The target is ribosome maturation factor RimP from a Bacteroidia bacterium, a protein that helps assemble the small ribosomal subunit. Its binding site spans an exposed strand, the neighbouring helix and loop, and a patch around the C-terminal tail.

Target sequence: MLTESEVKALVETWLAGYTADADFFVERVEVAGDAVRVYIDRDAGIGLEECATVSRGLSAMLESEGVDAELEVSSPGLSEPIEHPRIFRKRLGSGVELLLTNRQKVRGVLQGYDGQQVEVLVMVKERPEGKKRSRLVERLEAYPLEEIRSVRVSFDK

The starting design is a 91-residue minibinder: REELVEFPPFEPDEEAARALASVDTEPFDRFLEGARRSGRAPSLGELQEAARAALEQVDAHDPGRRDALFRAALEAYDALMQPVVRQRVPR

Here is the predicted structure of the unmutated complex.
């Protein structure tokens, strides 16, 4: 009987072959118990037909491997955390909220993602030397991925 | 093989539910209804603008509630526009 990790690898391998020439990509694969969840996306969006076609192919492959699974294929929702490099690119310039592993929240404008860290423009109030009034200044902050629990789209910057 | 097409349920958490009860969401509800009828998925910017009137009613006293409410708005969008194809792999 295959472990969750082995099932995930099997699904990811099949998907890599399937999407090699496709105009959409795999955002992520989740396996927990007998649940197998696959998220696919395209810059212009994913419809029911694409999800159904992928689901049929995956189901046939998993059946041939003797895997007992509840399979779900969908696209990532706007309310879900951002995890894929192409979705980070799609969201450049948007307001985001980072939830850090220390449970602090950081808000700002998404400026970059390089697979190791997330860059965010944060607005802070600073009182420049010699000035009476504070002003809002932008500060570019970089957060290593290991310090980030999630990145989500936010309404406020 | 039996495929089911489902949409995510819209189930706001307790904080969002209270916030929703205290604001006028009609403009956002109308926006979502229009998007469903047209079949065109709104951009994130369009969603933000449509939600603005409700979000501004939850302001200086509870900024965390604004965040929860906006997340609920995005979940409502997903519930209308994000199909899930589900099936049991044959044994």
């Amino acid at each position: 009987m295959l472990t969750e990790s082995e099932v995930k690898a099997l699904v990811e391998t099949w998907l890599a072959g399937y999407t090699a020439d496709a105009d959409f990509f795999v955002e992520r694969v989740e396996v927990a118990g007998d649940a197998v969840r696959v998220y696919i996306d395209r810059d212009a969006g994913i419809g029911l037909e694409e999800c159904a076609t992928v689901s049929r192919g995956l189901s046939a492959m998993l059946e041939s491997e003797g895997v007992d699974a509840e399979l779900e294929v969908s696209s990532p929702g706007l309310s879900e955390p951002i995890e894929h490099p192409r979705i980070f690119r799609k969201r450049l310039g948007s307001g985001v909220e980072l939830l850090l592993t220390n449970r602090q929240k950081v808000r700002g404008v998404l400026q970059g993602y390089d697979g190791q860290q997330v860059e965010v423009l944060v607005m802070v109030k600073e009182r420049p030397e010699g000035k009476k009034r504070s002003r809002l200044v932008e500060r570019l902050e970089a957060y290593p991925l290991e310090e980030i629990r999630s990145v989500r789209v936010s309404f406020d910057k | 093989r039996e495929e089911l097409v489902e949409f995510p349920p819209f189930e706001p958490d307790e904080e969002a539910a209270r916030a929703l009860a205290s604001v006028d969401t009609e403009p956002f509800d109308r926006f979502l209804e229009g998007a469903r009828r047209s079949g065109r998925a709104p951009s994130l910017g369009e969603l933000q603008e449509a939600a603005r009137a409700a979000l501004e009613q939850v302001d200086a006293h509870d900024p965390g509630r604004r965040d929860a409410l906006f997340r609920a708005a995005l979940e409502a969008y997903d519930a209308l526009m994000q199909p899930v194809v589900r099936q049991r792999v044959p044994r």

All structures and binding effects described here are predicted by computer, and none is measured in a lab. Each round makes one or two swaps in the parent sequence, the best binder design so far.

## Round 1: L44S and Q48N

In the binder's third helix, L44 rests on target V153, while Q48 hydrogen-bonds to the backbone of target S154 and touches F155. What do smaller polar residues do here?

Result: The pair is predicted to be neutral and is not kept. S44 hydrogen-bonds to target S94 and N48 still meets F155, perhaps offsetting the lost contacts.

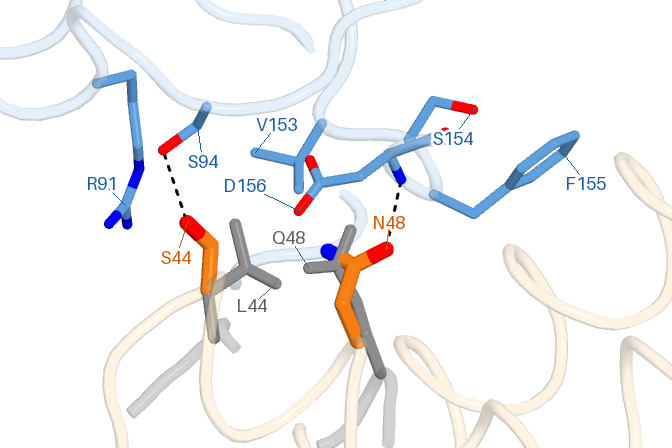
L44S and Q48N, with old side chains gray, new ones orange, and target residues including S94, V153 and F155 blue. Here and below, any dashes link polar atoms that lie close in one sampled model; the text counts only contacts that most of the models share.

## Round 2: Q87Y

Q87, on the binder's second strand, hydrogen-bonds to target S55 and S59. How does tyrosine fare?

Result: The swap is predicted to diminish binding and is dropped. Y87 keeps the backbone pairing with target L71 but loses the serine bonds, and its rigid ring may fit poorly.

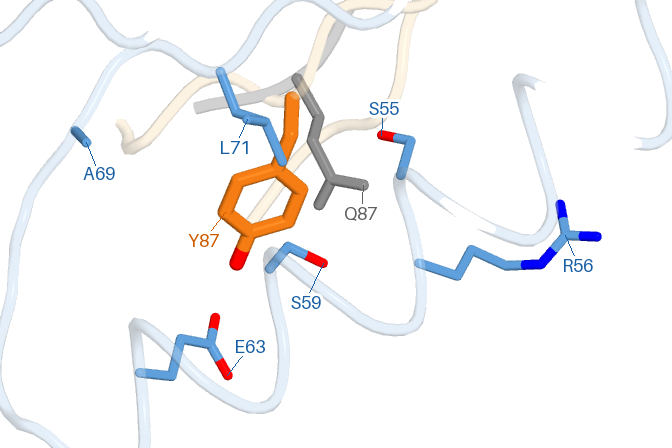
Q87Y beside target S55, S59 and L71.

## Round 3: Q82N

Binder loop residue Q82 hydrogen-bonds to the backbone of target S75. Does a shorter amide matter?

Result: The predicted effect is neutral, so the parent sequence stays. N82 makes the same bond, suggesting some slack in the loop.

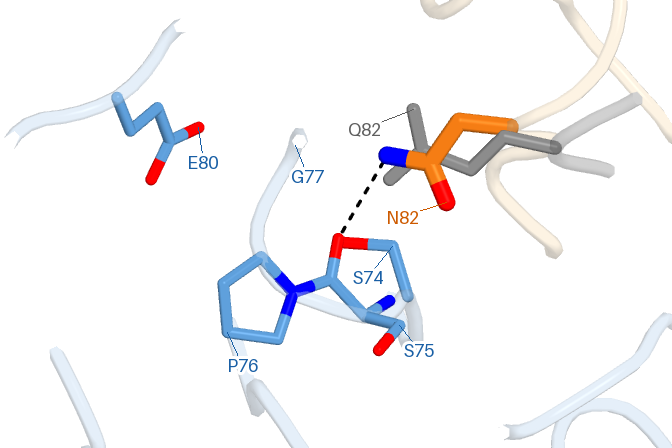
Q82N near target S75, P76 and G77.

## Round 4: Q82L and Q87M

What if both glutamines, which bond to target S75, S55 and S59, become hydrophobic?

Result: Binding is predicted to be unchanged, and neither swap is kept. L82 lies against target G77, and M87 against R56 and S59. Packing may compensate for the missing hydrogen bonds.

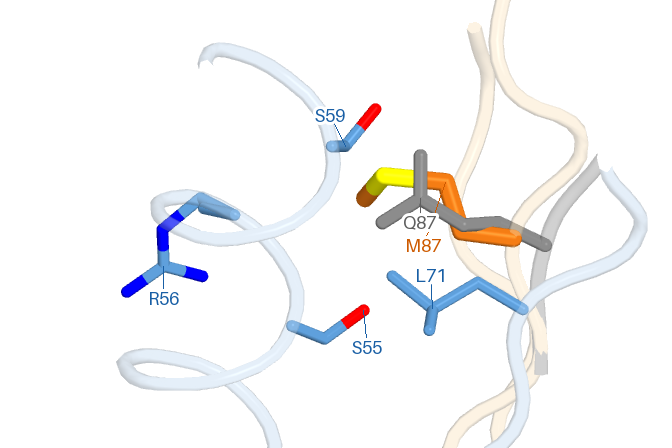
Q87M with target S55, R56 and S59.

## Round 5: V84I

V84, on the binder's second strand, sits against target E72 and S74. What does one more carbon do?

Result: V84I is predicted to boost binding and joins the parent sequence. Its partners are the same, so the contacts offer no clear explanation. Isoleucine also suits strands and may cover this surface more fully.

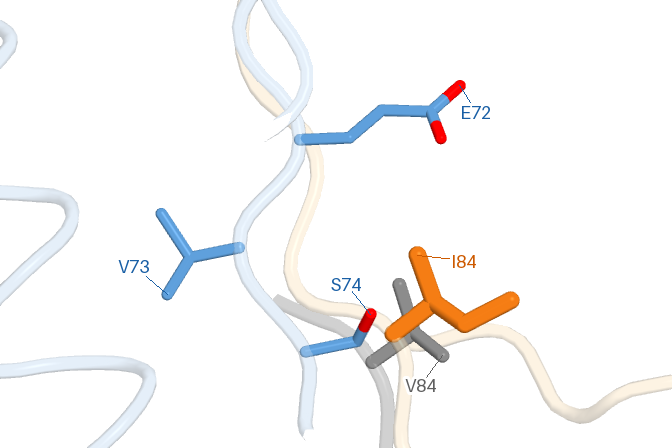
V84I across from target E72, V73 and S74.

## Round 6: P63D and L74A

In the binder's fourth helix, P63 grazes target R107, and L74 nestles against target L78 and S79. What follows with aspartate and alanine?

Result: The pair is predicted to be deleterious and is discarded. D63 finds no stable partner, A74 loses L78, and binder E3 and V5 lose their contacts. Reduced hydrophobic packing is a plausible cause, though neither swap is tested alone.

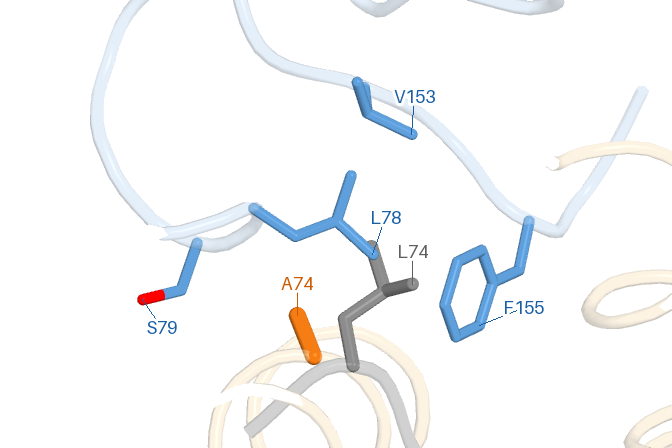
L74A near target L78 and S79.

## Round 7: L74R and Q82N

Binder L74 covers target L78 and S79, while Q82 bonds to S75. How do arginine and asparagine compare?

Result: Together they are predicted to be neutral and are set aside. N82 retains its bond. R74 preserves the packing and adds a salt bridge to target E97, but binder F70 slips off V153 and S154, possibly cancelling any gain.

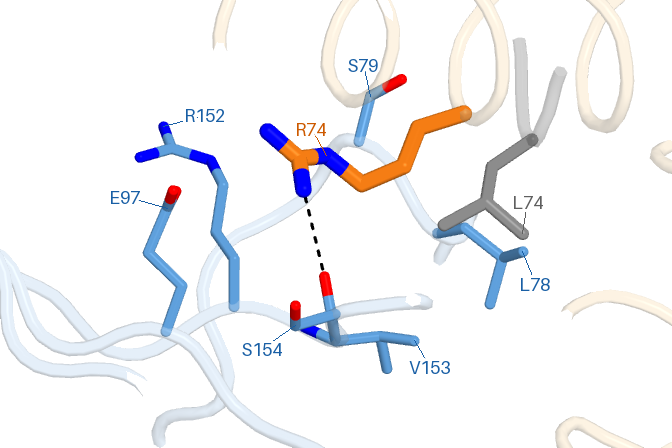
L74R among target L78, S79, E97 and R152.

## Round 8: V85F and Q87W

Binder V85 tucks against target C51, A52 and S55, and Q87 bonds to S55 and S59. What happens with two aromatics facing this helix?

Result: They are predicted to diminish binding, so the parent sequence stands. Both rings touch the helix and backbone pairing survives, but binder E3, V5 and I84 each lose packing. The added bulk may displace its neighbours.

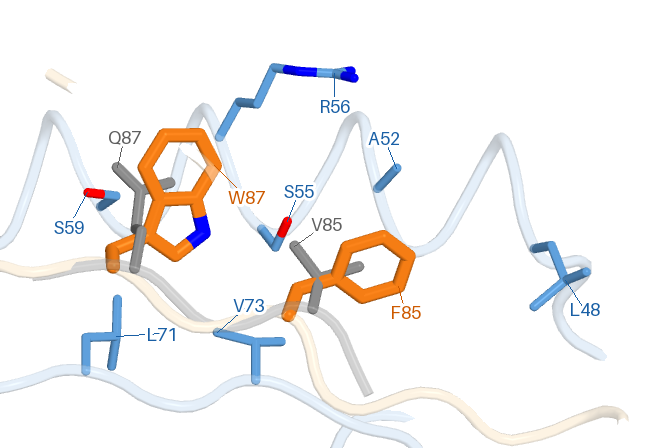
V85F and Q87W with target A52, S55, R56 and S59.

## Round 9: L44D

Binder L44 now leans on target R91 and V153. What does a negative charge do there?

Result: The swap is predicted to be neutral, and leucine stays. D44 forms a salt bridge with R91 and a hydrogen bond with target S94, apparently an even trade for hydrophobic contact.

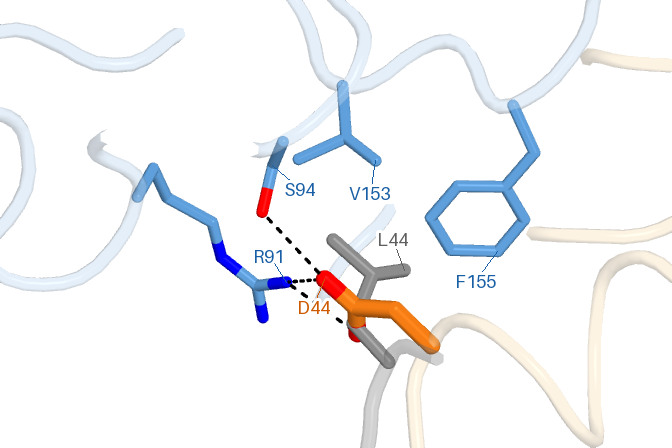
L44D beside target R91, S94 and V153.

## Round 10: R71N and R86I

Binder R71, in the fourth helix, has no consistent partner, while strand residue R86 touches target E72 and forms a salt bridge with E70. Do these charges matter?

Result: Predicted binding holds steady, and the swaps are not adopted. N71 skims target S79 and I86 still touches E70, suggesting that neither charge is essential.

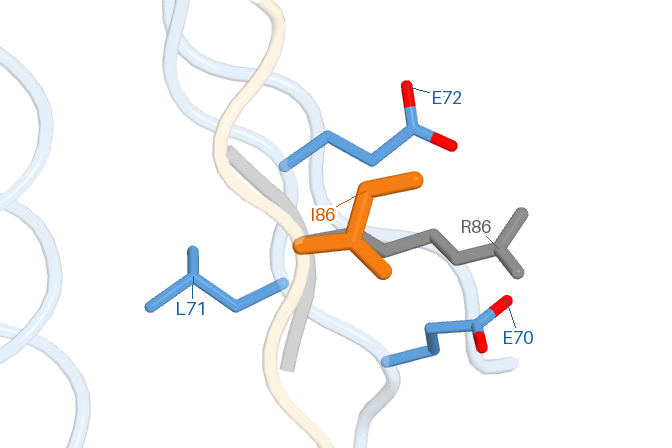
R86I opposite target E70 and E72.

## Round 11: E3L and F70Y

Binder loop residue E3 pairs with target R56, and F70 in the fourth helix covers target V153, S154 and F155. What comes of removing a charge and adding a hydroxyl?

Result: The combination is predicted to be neutral and is left behind. L3 contacts target A52 and R56, while Y70 hydrogen-bonds to E97 and R107 but leaves V153. Gains and losses may balance.

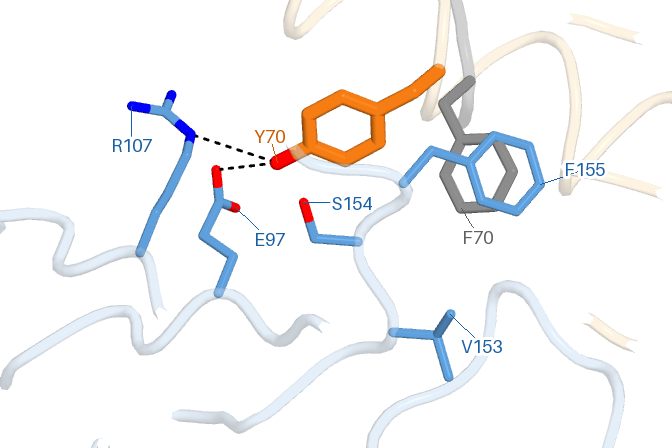
F70Y with target E97, R107 and F155.

## Round 12: D67E and Q82I

D67, in the binder's fourth helix, forms a salt bridge with target R107, and Q82 contacts target S75 and G77. What about a longer acid and a branched hydrophobe?

Result: The pair is predicted to be beneficial, and both carry forward. E67 reaches the backbone of target F155 and D156, I82 rests on G77, and binder P83 gains a hydrogen bond to S74. Either longer reach or a reseated loop could be responsible.

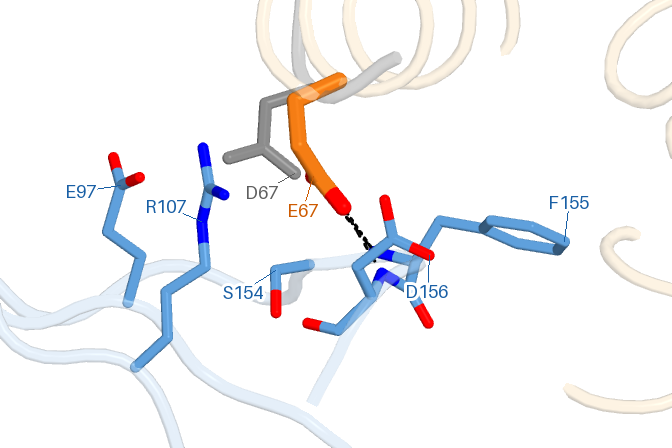
D67E near target R107, F155 and D156.

## Round 13: L47V and P63E

Binder L47, in the third helix, only brushes target L78, as P63 does target R107 and D156. Do such peripheral positions count?

Result: These swaps are predicted to boost binding and enter the parent sequence. V47 remains marginal, while binder E63 forms a salt bridge with R107. Replacing proline might also steady the helix, but the two swaps' effects cannot be separated.

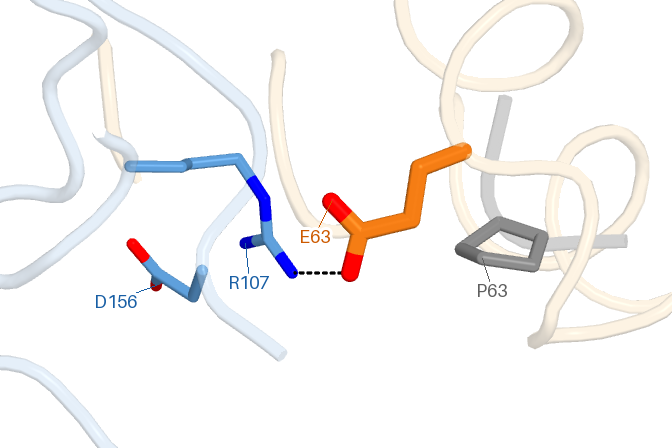
P63E beside target R107 and D156.

## Round 14: D78E

D78, in the binder's fourth helix, hydrogen-bonds to the backbone of target L78 and S79 and to the S79 side chain. Does extra length make a difference?

Result: D78E is predicted to be deleterious, so aspartate stays. E78 makes the same bonds, but binder I82 loses target G77. Accommodating the longer side chain may nudge the adjacent loop away.

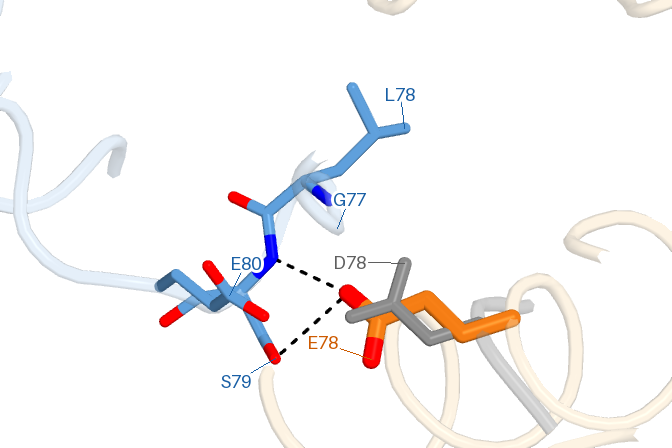
D78E at target G77, L78 and S79.

## Round 15: E63V

Binder E63 pairs with target R107. What happens with uncharged valine?

Result: The change is predicted to be neutral, and glutamate remains. V63 hardly reaches R107, so the salt bridge seems dispensable. The gain in round 13 may instead reflect L47V or the removal of proline.

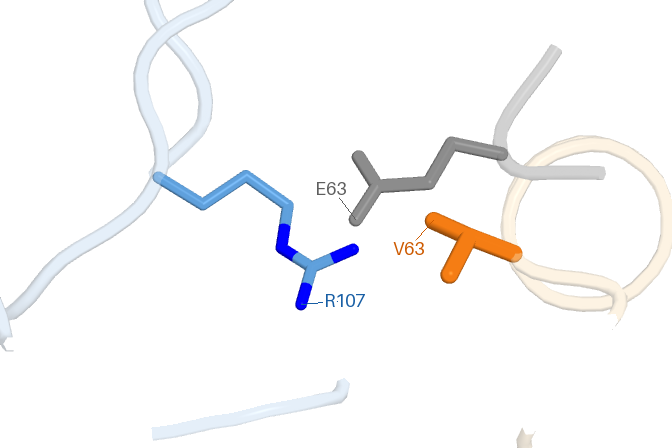
E63V next to target R107.

## What RimP wants from a binder

The best design carries L47V, P63E, D67E, Q82I and V84I. It is predicted to bind far better than the start, with a confidently modelled interface.

Final sequence: REELVEFPPFEPDEEAARALASVDTEPFDRFLEGARRSGRAPSLGEVQEAARAALEQVDAHDEGRREALFRAALEAYDALMIPIVRQRVPR

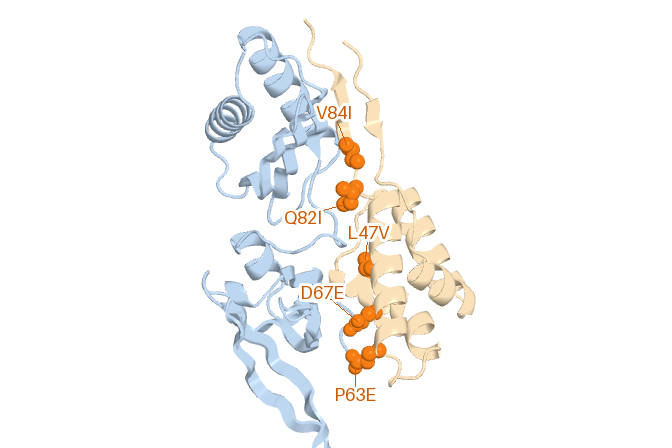
The final complex, with the target pale blue, the binder pale orange and side chains that differ from the start as orange spheres.

The predictions favor a binder strand that pairs through V85, Q87 and V89 with the backbone of target V73, L71 and A69. They prefer isoleucine to valine at binder position 84, with compact valine at 85 and a slender side chain, glutamine or methionine, at 87.

On the binder's fourth helix, they favor short aspartate at 78, a side chain at 74 long enough to reach target L78, and an aromatic at 70 against target F155. Glutamate at 67 with isoleucine at 82 is favored as a pair, as is valine at 47 with a replacement for proline at 63. Position 44 tolerates hydrophobic or polar residues.

The predictions argue against large aromatics facing the target helix, lengthening binder D78 and, less certainly, trimming L74. An extra salt bridge is no guarantee of better predicted binding.